The target was an RNA-binding protein from Pseudomonadota.

Target sequence: MGHHTVRAENLDSVRLDVWLWAARFFKTRTRAQEAIAAGHVKRGGERVKASHRVKVGERYTIRIGPYEWQITVAALSDRRGPAEVAQTLYHEDPESHARRQAQVAERRALQAAPTKPSKTAIDRARLRALKRQQRAP

Starting binder sequence: SEEEDLTEEELEELLMDVLVLLFIEEAEKSSLSGKAKKALKKSISDLKEMMDNEQFLAQNIAEEGVESVEEFLNNPDKMQKYVEEMFEDALEQ

Predicted complex (target, then binder):
């Protein structure tokens, strides 16, 4: 029913862009492809192709905005499961994890200061949603 | 009363509410089917996981090229694009 066939490529051979999406580094496979093309994903410090076939034990550096992951591939998957399953697909270096955790905590602490979101942007989002709910009684 | 500063938690709740409404709108624009309902459920589930984990929230915001929940809320075009991309990806699964 919801268990469509596992393709022959998935457990023996998984494209890097698919694996990055399955591991939840990027929201979509297209986003993963774009990040690879932009040089934000490197294998052993070198650029890599989205079509590269991932192997367990390979090391990657993945950059998303100000954040960076240094990881070793622990398992292959061509499916995007829940976050806890995705995290089993790799081991992150403890130093990498600690640095990123500190960055997120620091940025969140700065954001906790009182701020005022733009009323115009929020109002536009609300108006669009309200028109959707109230159209065509 | 007048507009008060929102706490970070209130901004996150507002973002959740806005994105949920946008996902519902996206599902209704799609051709009616079980696929659209399944994609909506998956999109909302993924959204909840993101909102419950500060690391995932920070990562997802950075992927959109914004620095904060407030900046994301102030950029309705980015919120709409995010929803469209996530919903389309969910439909293909």
């Amino acid at each position: 029913m919801g268990h469509h066939t596992v393709r022959a490529e998935n457990l023996d051979s998984v494209r890097l862009d698919v694996w990055l999406w399955a591991a939840r580094f990027f929201k979509t496979r297209t986003r993963a492809q774009e990040a690879i093309a932009a040089g934000h994903v490197k294998r052993g410090g070198e650029r890599v192709k989205a079509s590269h076939r991932v192997k367990v034990g390979e090391r990657y550096t993945i950059r998303i905005g100000p954040y960076e992951w240094q990881i070793t591939v622990a398992a292959l998957s061509d499916r995007r499961g829940p976050a806890e399953v995705a995290q089993t697909l790799y081991h992150e270096d403890p130093e990498s994890h600690a640095r990123r955790q500190a960055q997120v905590a620091e940025r969140r602490a700065l954001q906790a200061a009182p701020t005022k979101p733009s009323k115009t942007a929020i109002d536009r989002a609300r108006l669009r949603a309200l028109k959707r709910q109230q159209r065509a009684p | 009363s007048e507009e008060e500063d929102l706490t970070e938690e209130e901004l996150e709740e507002l973002l959740m509410d806005v994105l949920v409404l946008l996902f519902i709108e996206e599902a209704e624009k799609s051709s009616l089917s079980g696929k659209a309902k399944k994609a909506l459920k998956k999109s909302i589930s993924d959204l909840k996981e993101m909102m419950d984990n500060e690391q995932f929230l920070a990562q997802n915001i950075a992927e959109e090229g914004v620095e904060s929940v407030e900046e994301f809320l102030n950029n309705p075009d980015k919120m709409q694009k995010y929803v469209e991309e996530m919903f389309e990806d969910a439909l293909e699964q």

All structures and binding effects described here came from computational prediction, not laboratory measurement.

## Design 1

The binder mutations p.Gln55Val and p.Glu67Gln were predicted to be severely damaging. In helix 3, Gln55 had hydrogen-bonded to target Arg100, which valine's side chain cannot do, while loop residue Glu67 had a backbone hydrogen bond with target Gln111. The variant could not be docked reliably, leaving the cause uncertain.

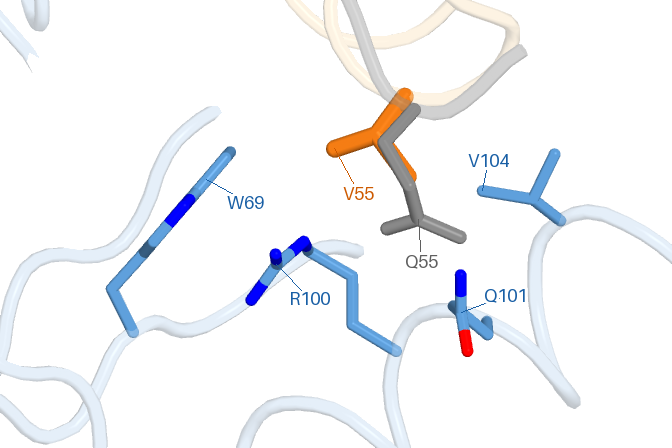
Binder p.Gln55Val, with the old side chain gray, the new one orange, and target Trp69, Arg100, Gln101 and Val104 blue. Here and below, any dashes link polar atoms that lie close in one sampled model; the text goes by what most predictions agree on, which may be fewer bonds.

## Design 2

With p.Leu14Met and p.Met86Leu, the modelled interface deteriorated sharply. In helix 1, Met14 kept leucine's contact with target Ile122 and added Arg126, while position 86 in helix 5 still touched target Lys27. These contacts did not explain the drop, although binder helix 3 lost touch with target Phe26, Gln101 and Val104.

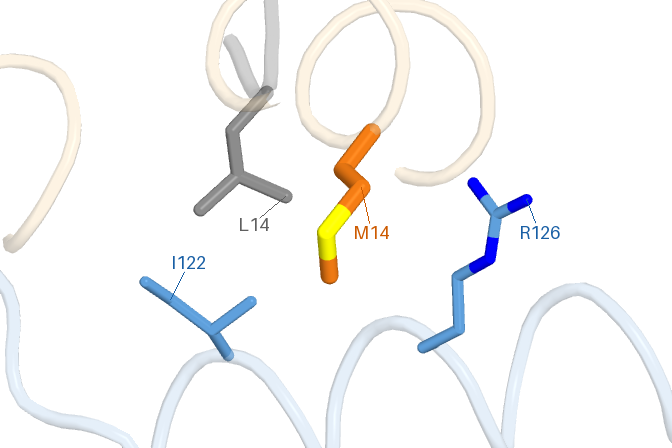
Binder p.Leu14Met with target Ile122 and Arg126.

## Design 3

Combining p.Ala58Leu and p.Gln59Arg in helix 3 improved the modelled interface, giving a new parent sequence. Leu58 retained alanine's contacts with target Tyr67 and Val104 and also reached Arg100. Arg59, like glutamine, hydrogen-bonded to the target's Arg24 backbone and lay against Ile64 and Trp69, but added a hydrogen bond to Tyr90. The longer side chains probably filled this partly aromatic surface better, though the binder also repositioned.

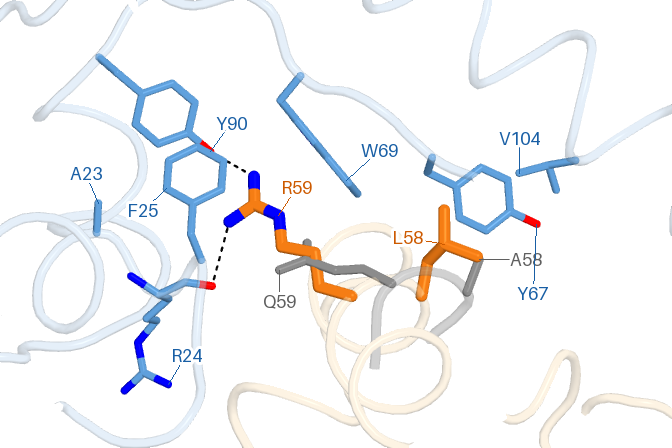
Binder p.Gln59Arg and p.Ala58Leu with target Arg24, Phe25, Tyr67, Trp69, Tyr90 and Val104.

## Design 4

The pair p.Leu14Arg and p.Glu70Met was far inferior by the score. Neither original residue had a persistent target contact in the parent sequence, and no dependable complex emerged. Adding a positive charge and removing a negative one may have suited this arginine-rich target poorly.

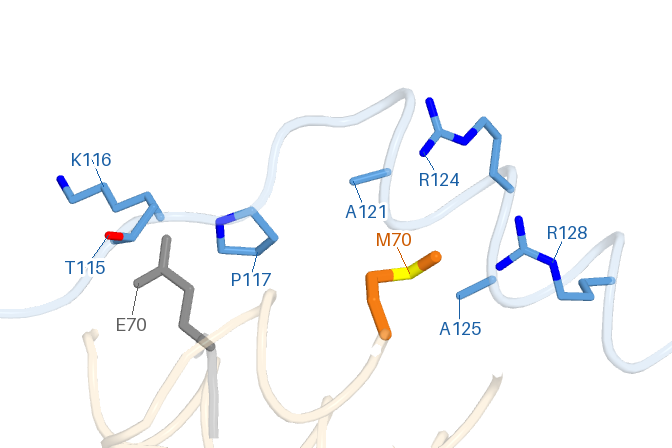
Binder p.Glu70Met, overlaid on the parent pose, with target Thr115, Lys116 and Pro117.

## Design 5

Introducing p.Glu63Val and p.Asp89Thr was predicted to be damaging. Val63 still touched target Phe26 and Arg31 and gained Ile64, but lacked glutamate's hydrogen bonds and its salt bridge to Arg31. Thr89, in helix 5, gave up aspartate's contact with target Thr28 and salt bridge to Arg29. Either change could have been responsible.

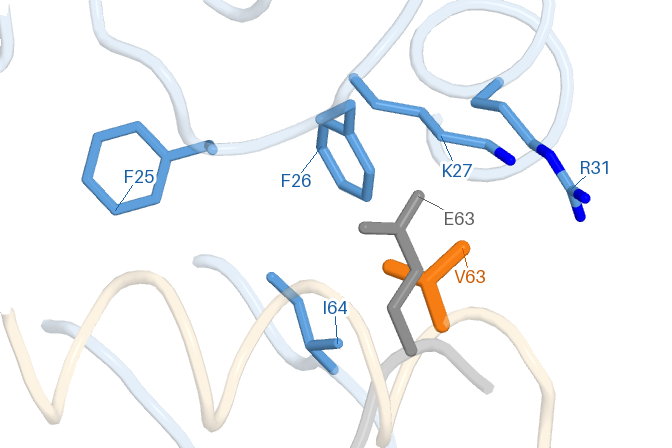
Binder p.Glu63Val with target Phe26, Lys27, Arg31 and Ile64.

## Design 6

After p.Leu21Tyr and p.Asp46Gly, the modelled interface deteriorated greatly. Neither residue at position 21 engaged the target consistently. In helix 2, glycine removed Asp46's salt bridges to target Arg24 and Arg80, and the binder settled differently. Losing that charge pairing was a plausible cause, as was glycine's tendency to weaken helices.

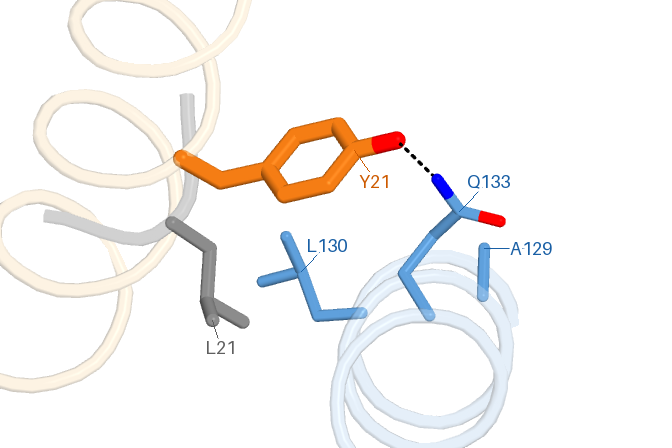
Binder p.Leu21Tyr with target Ala129, Leu130 and Gln133.

## Design 7

A design carrying p.Asp46Ser and p.Arg59Gln was much inferior by the score. Serine also forfeited the bridges to target Arg24 and Arg80. The restored Gln59 touched target Ile64 and Trp69 but lacked arginine's hydrogen bonds to Tyr90 and the Arg24 backbone. Both losses may have mattered.

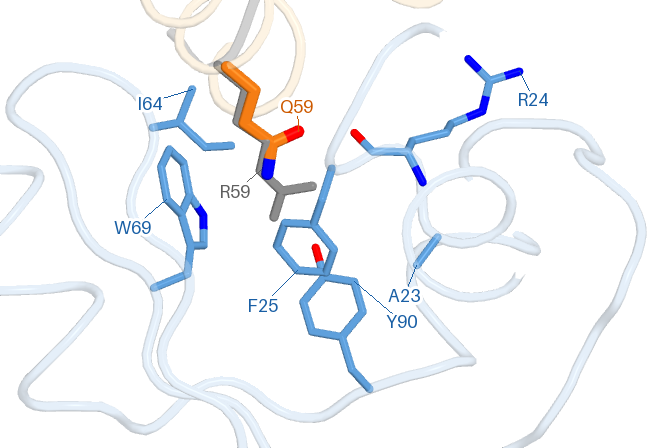
Binder p.Arg59Gln with target Arg24, Phe25, Ile64, Trp69 and Tyr90.

## Design 8

Together, p.Asp46Glu, p.Gln55Asp and p.Glu64Asp were predicted to be advantageous, and this design became the parent sequence. Glu46 preserved the salt bridges to target Arg24 and Arg80 while also resting against Arg80. Asp55 replaced a hydrogen bond to target Arg100 with a salt bridge and hydrogen-bonded to Trp69, despite lying near the like-charged Glu92. Asp64 maintained the bridges to target Lys27 and Arg31. Better charge pairing was a likely reason, but no mutation was tested alone.

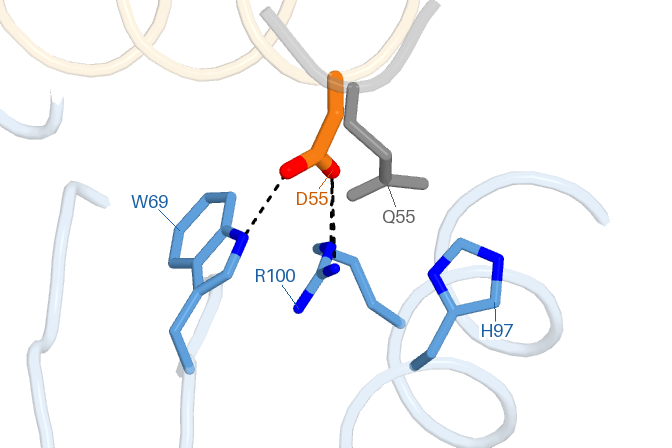
Binder p.Gln55Asp with target Trp69, His97 and Arg100.

## Design 9

The mutations p.Leu21Gln and p.Asn74Ser made the modelled interface deteriorate markedly. Position 21 swapped target Arg128 for Ala129. In helix 4, Asn74 had touched target Pro117 and hydrogen-bonded to Ser118, whereas Ser74 only grazed Thr115. Serine was perhaps too short to hold this target loop.

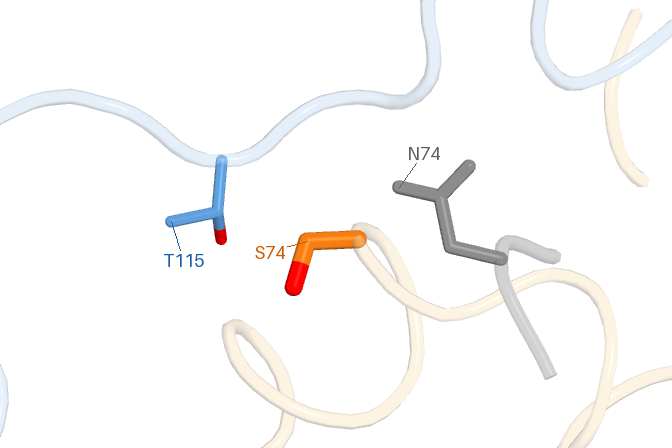
Binder p.Asn74Ser with target Thr115, the old binder overlaid on the new pose.

## Design 10

Combining p.Leu22Pro, p.Asn60Gln and p.Asp64Ser was predicted to be highly damaging. Ser64 lost the salt bridges to target Lys27 and Arg31, and Gln60 merely brushed Lys27, with which asparagine had a backbone hydrogen bond. Pro22 made faint new contacts with target Ala129 and Gln133 but may have distorted helix 1. The binder also moved on the target.

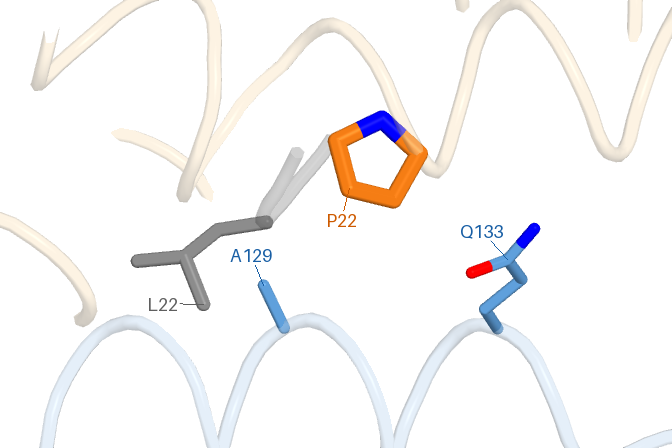
Binder p.Leu22Pro with target Ala129 and Gln133, the old binder overlaid on the new pose.

## Design 11

With p.Glu63Asn and p.Ser68Ala, the design was far inferior by the score. Glu63 had lain against target Phe26, Lys27 and Ile64 and paired with Arg31, while loop residue Ser68 had no lasting partner. A short, polar asparagine might have covered that patch poorly, but the binder's placement was too uncertain to tell.

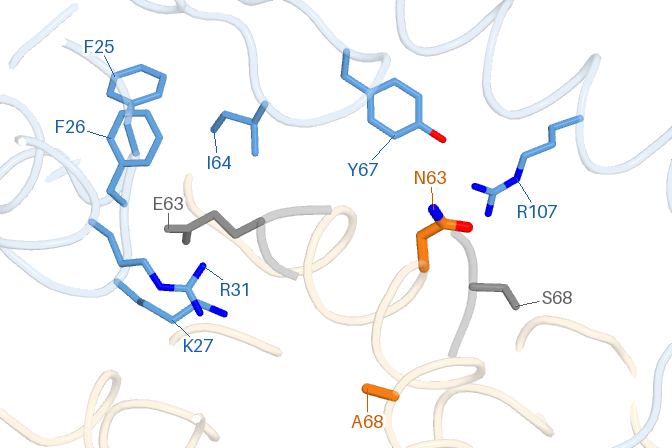
Binder p.Glu63Asn and p.Ser68Ala, overlaid on the parent pose, with target Phe26, Lys27, Arg31, Ile64 and Tyr67.

## Design 12

The modelled interface deteriorated under p.Ser30Ala, p.Leu58Gln and p.Glu70Ala. Position 30 remained without a partner. Gln58 still touched target Tyr67 and Val104 and hydrogen-bonded to Arg100, yet binder Asp55 lost target Trp69. Ala70 kept only glancing contact with the target loop, losing glutamate's hydrogen bond to the Lys116 backbone. A polar group may have suited the Tyr67 and Val104 surface less well than leucine.

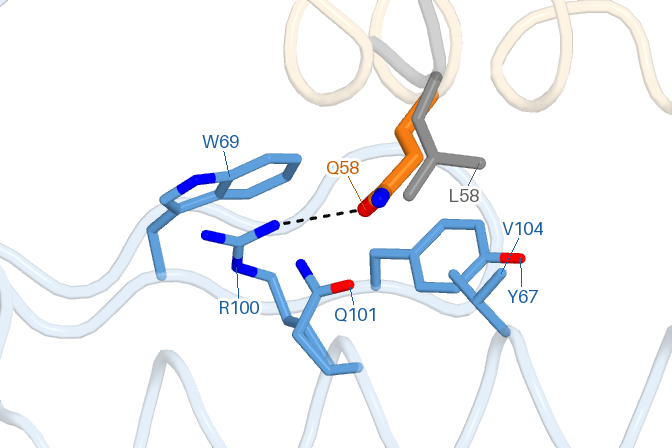
Binder p.Leu58Gln with target Tyr67, Trp69, Arg100 and Val104.

## Design 13

Introducing p.Glu49Leu and p.Phe56Leu was predicted to be strongly damaging. Glu49 in helix 2 had met target Arg24 and Pro82 and hydrogen-bonded to the Ala83 backbone, while Phe56 in helix 3 had covered Arg24, Ala83 and Gln87. Both leucines made only marginal contact, suggesting that hydrophobicity could not replace a polar tip or a broad ring.

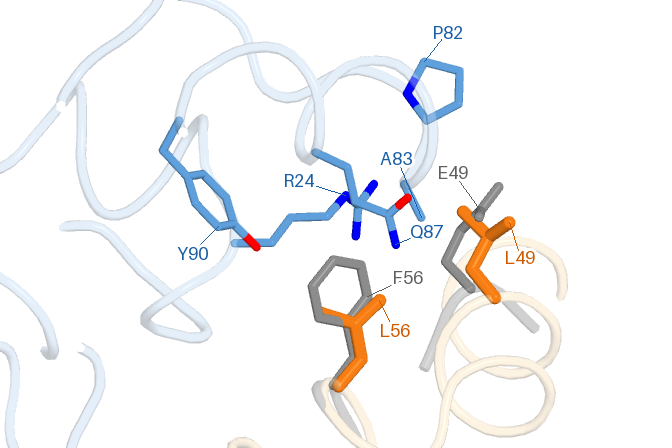
Binder p.Glu49Leu and p.Phe56Leu with target Arg24, Pro82, Ala83 and Gln87.

## Design 14

The pair p.Glu2Trp and p.Ala62Phe was substantially inferior by the score. Near the N-terminus, Trp2 gained a contact with target Ile122 where glutamate had none. Phe62, however, lost alanine's contacts with target Ile64 and Tyr67, perhaps because the ring was too bulky for that space.

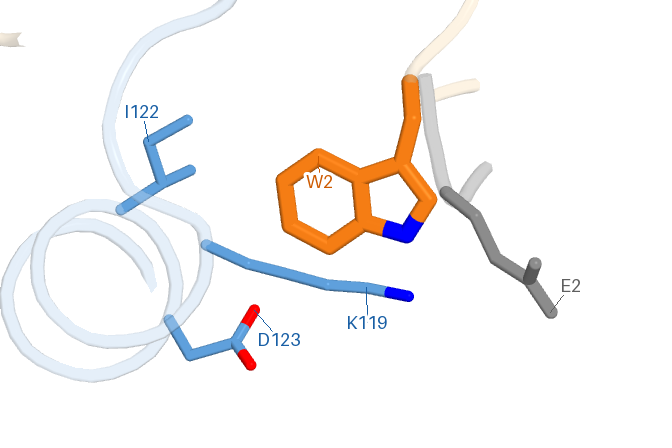
Binder p.Glu2Trp with target Lys119, Ile122 and Asp123.

## Design 15

With p.Phe56Glu, p.Leu58Ile and p.Ser68Gln, the modelled interface deteriorated severely. No trustworthy binding arrangement was found, and Ser68 had lacked a regular partner. Removing the ring that lay against target Arg24, Ala83 and Gln87 may have hurt, as may placing a beta-branched residue in the helix facing Tyr67 and Val104.

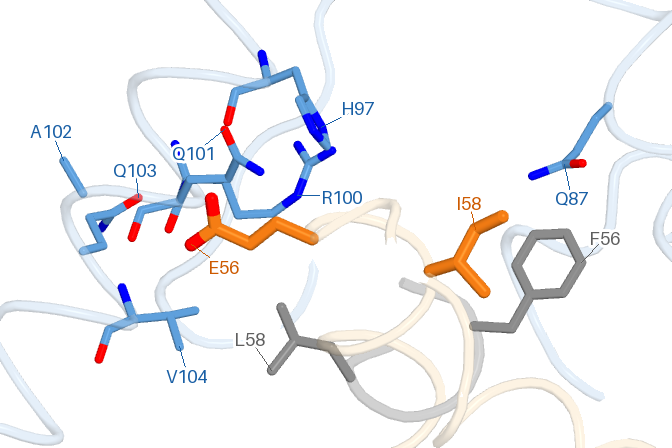
Binder p.Leu58Ile and p.Phe56Glu, overlaid on the parent pose, with target Gln87, Arg100 and Val104.

## Design 16

The mutations p.Ile61Leu and p.Glu63Met were predicted to be advantageous and were kept. Met63 preserved contacts with target Phe26, Lys27 and Ile64 and the backbone hydrogen bond with Arg31, while losing the Arg31 salt bridge and the hydrogen bond to Lys27. Since valine and asparagine had accompanied declines, length may have mattered more than charge here. Position 61 had no consistent target contact either way, though leucine could have helped by favoring the helix.

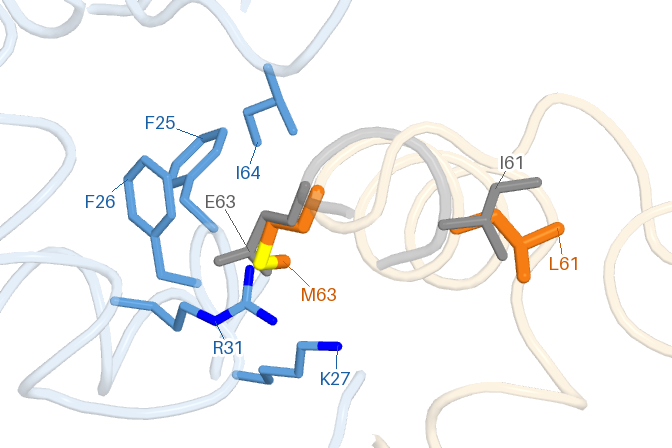
Binder p.Glu63Met and p.Ile61Leu with target Phe26, Lys27, Arg31 and Ile64.

## The final design

Design 16 was the best overall, far superior to the start by the score, with a confidently modelled interface. It carried p.Asp46Glu, p.Gln55Asp, p.Ala58Leu, p.Gln59Arg, p.Ile61Leu, p.Glu63Met and p.Glu64Asp.

Final binder sequence: SEEEDLTEEELEELLMDVLVLLFIEEAEKSSLSGKAKKALKKSISELKEMMDNEDFLLRNLAMDGVESVEEFLNNPDKMQKYVEEMFEDALEQ

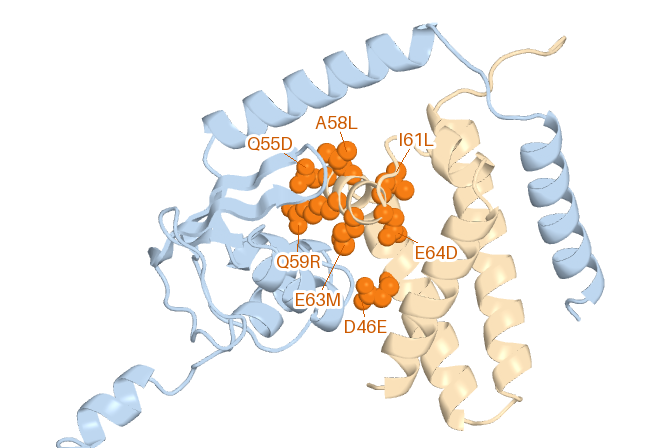
The final complex, with the target pale blue, the binder pale orange and side chains that differ from the start as orange spheres.

## What the predictions favored

Because mutations always came in groups, preferences at single positions remained inferences. Binder helix 3 carried the core of the interface. The predictions favored an aromatic ring at 56 against target Ala83 and Gln87, leucine at 58 against Tyr67 and Val104, and arginine at 59 reaching Tyr90. They also favored a small residue at 62 and a long, flexible one at 63 against target Phe26 and Ile64.

Around that core, they favored acids at binder 46 for target Arg24 and Arg80, at 55 for Arg100, and at 64 for Lys27 and Arg31. Polar side chains with enough reach were preferred too: binder Glu49 beside target Ala83, and Glu70 and Asn74 near the target's Pro117 loop.

The changes to avoid, by these predictions, were removing the acids at 46, 55 or 64, replacing Phe56, adding bulk at 62, shortening 63, 70 or 74, and putting proline or glycine into helices.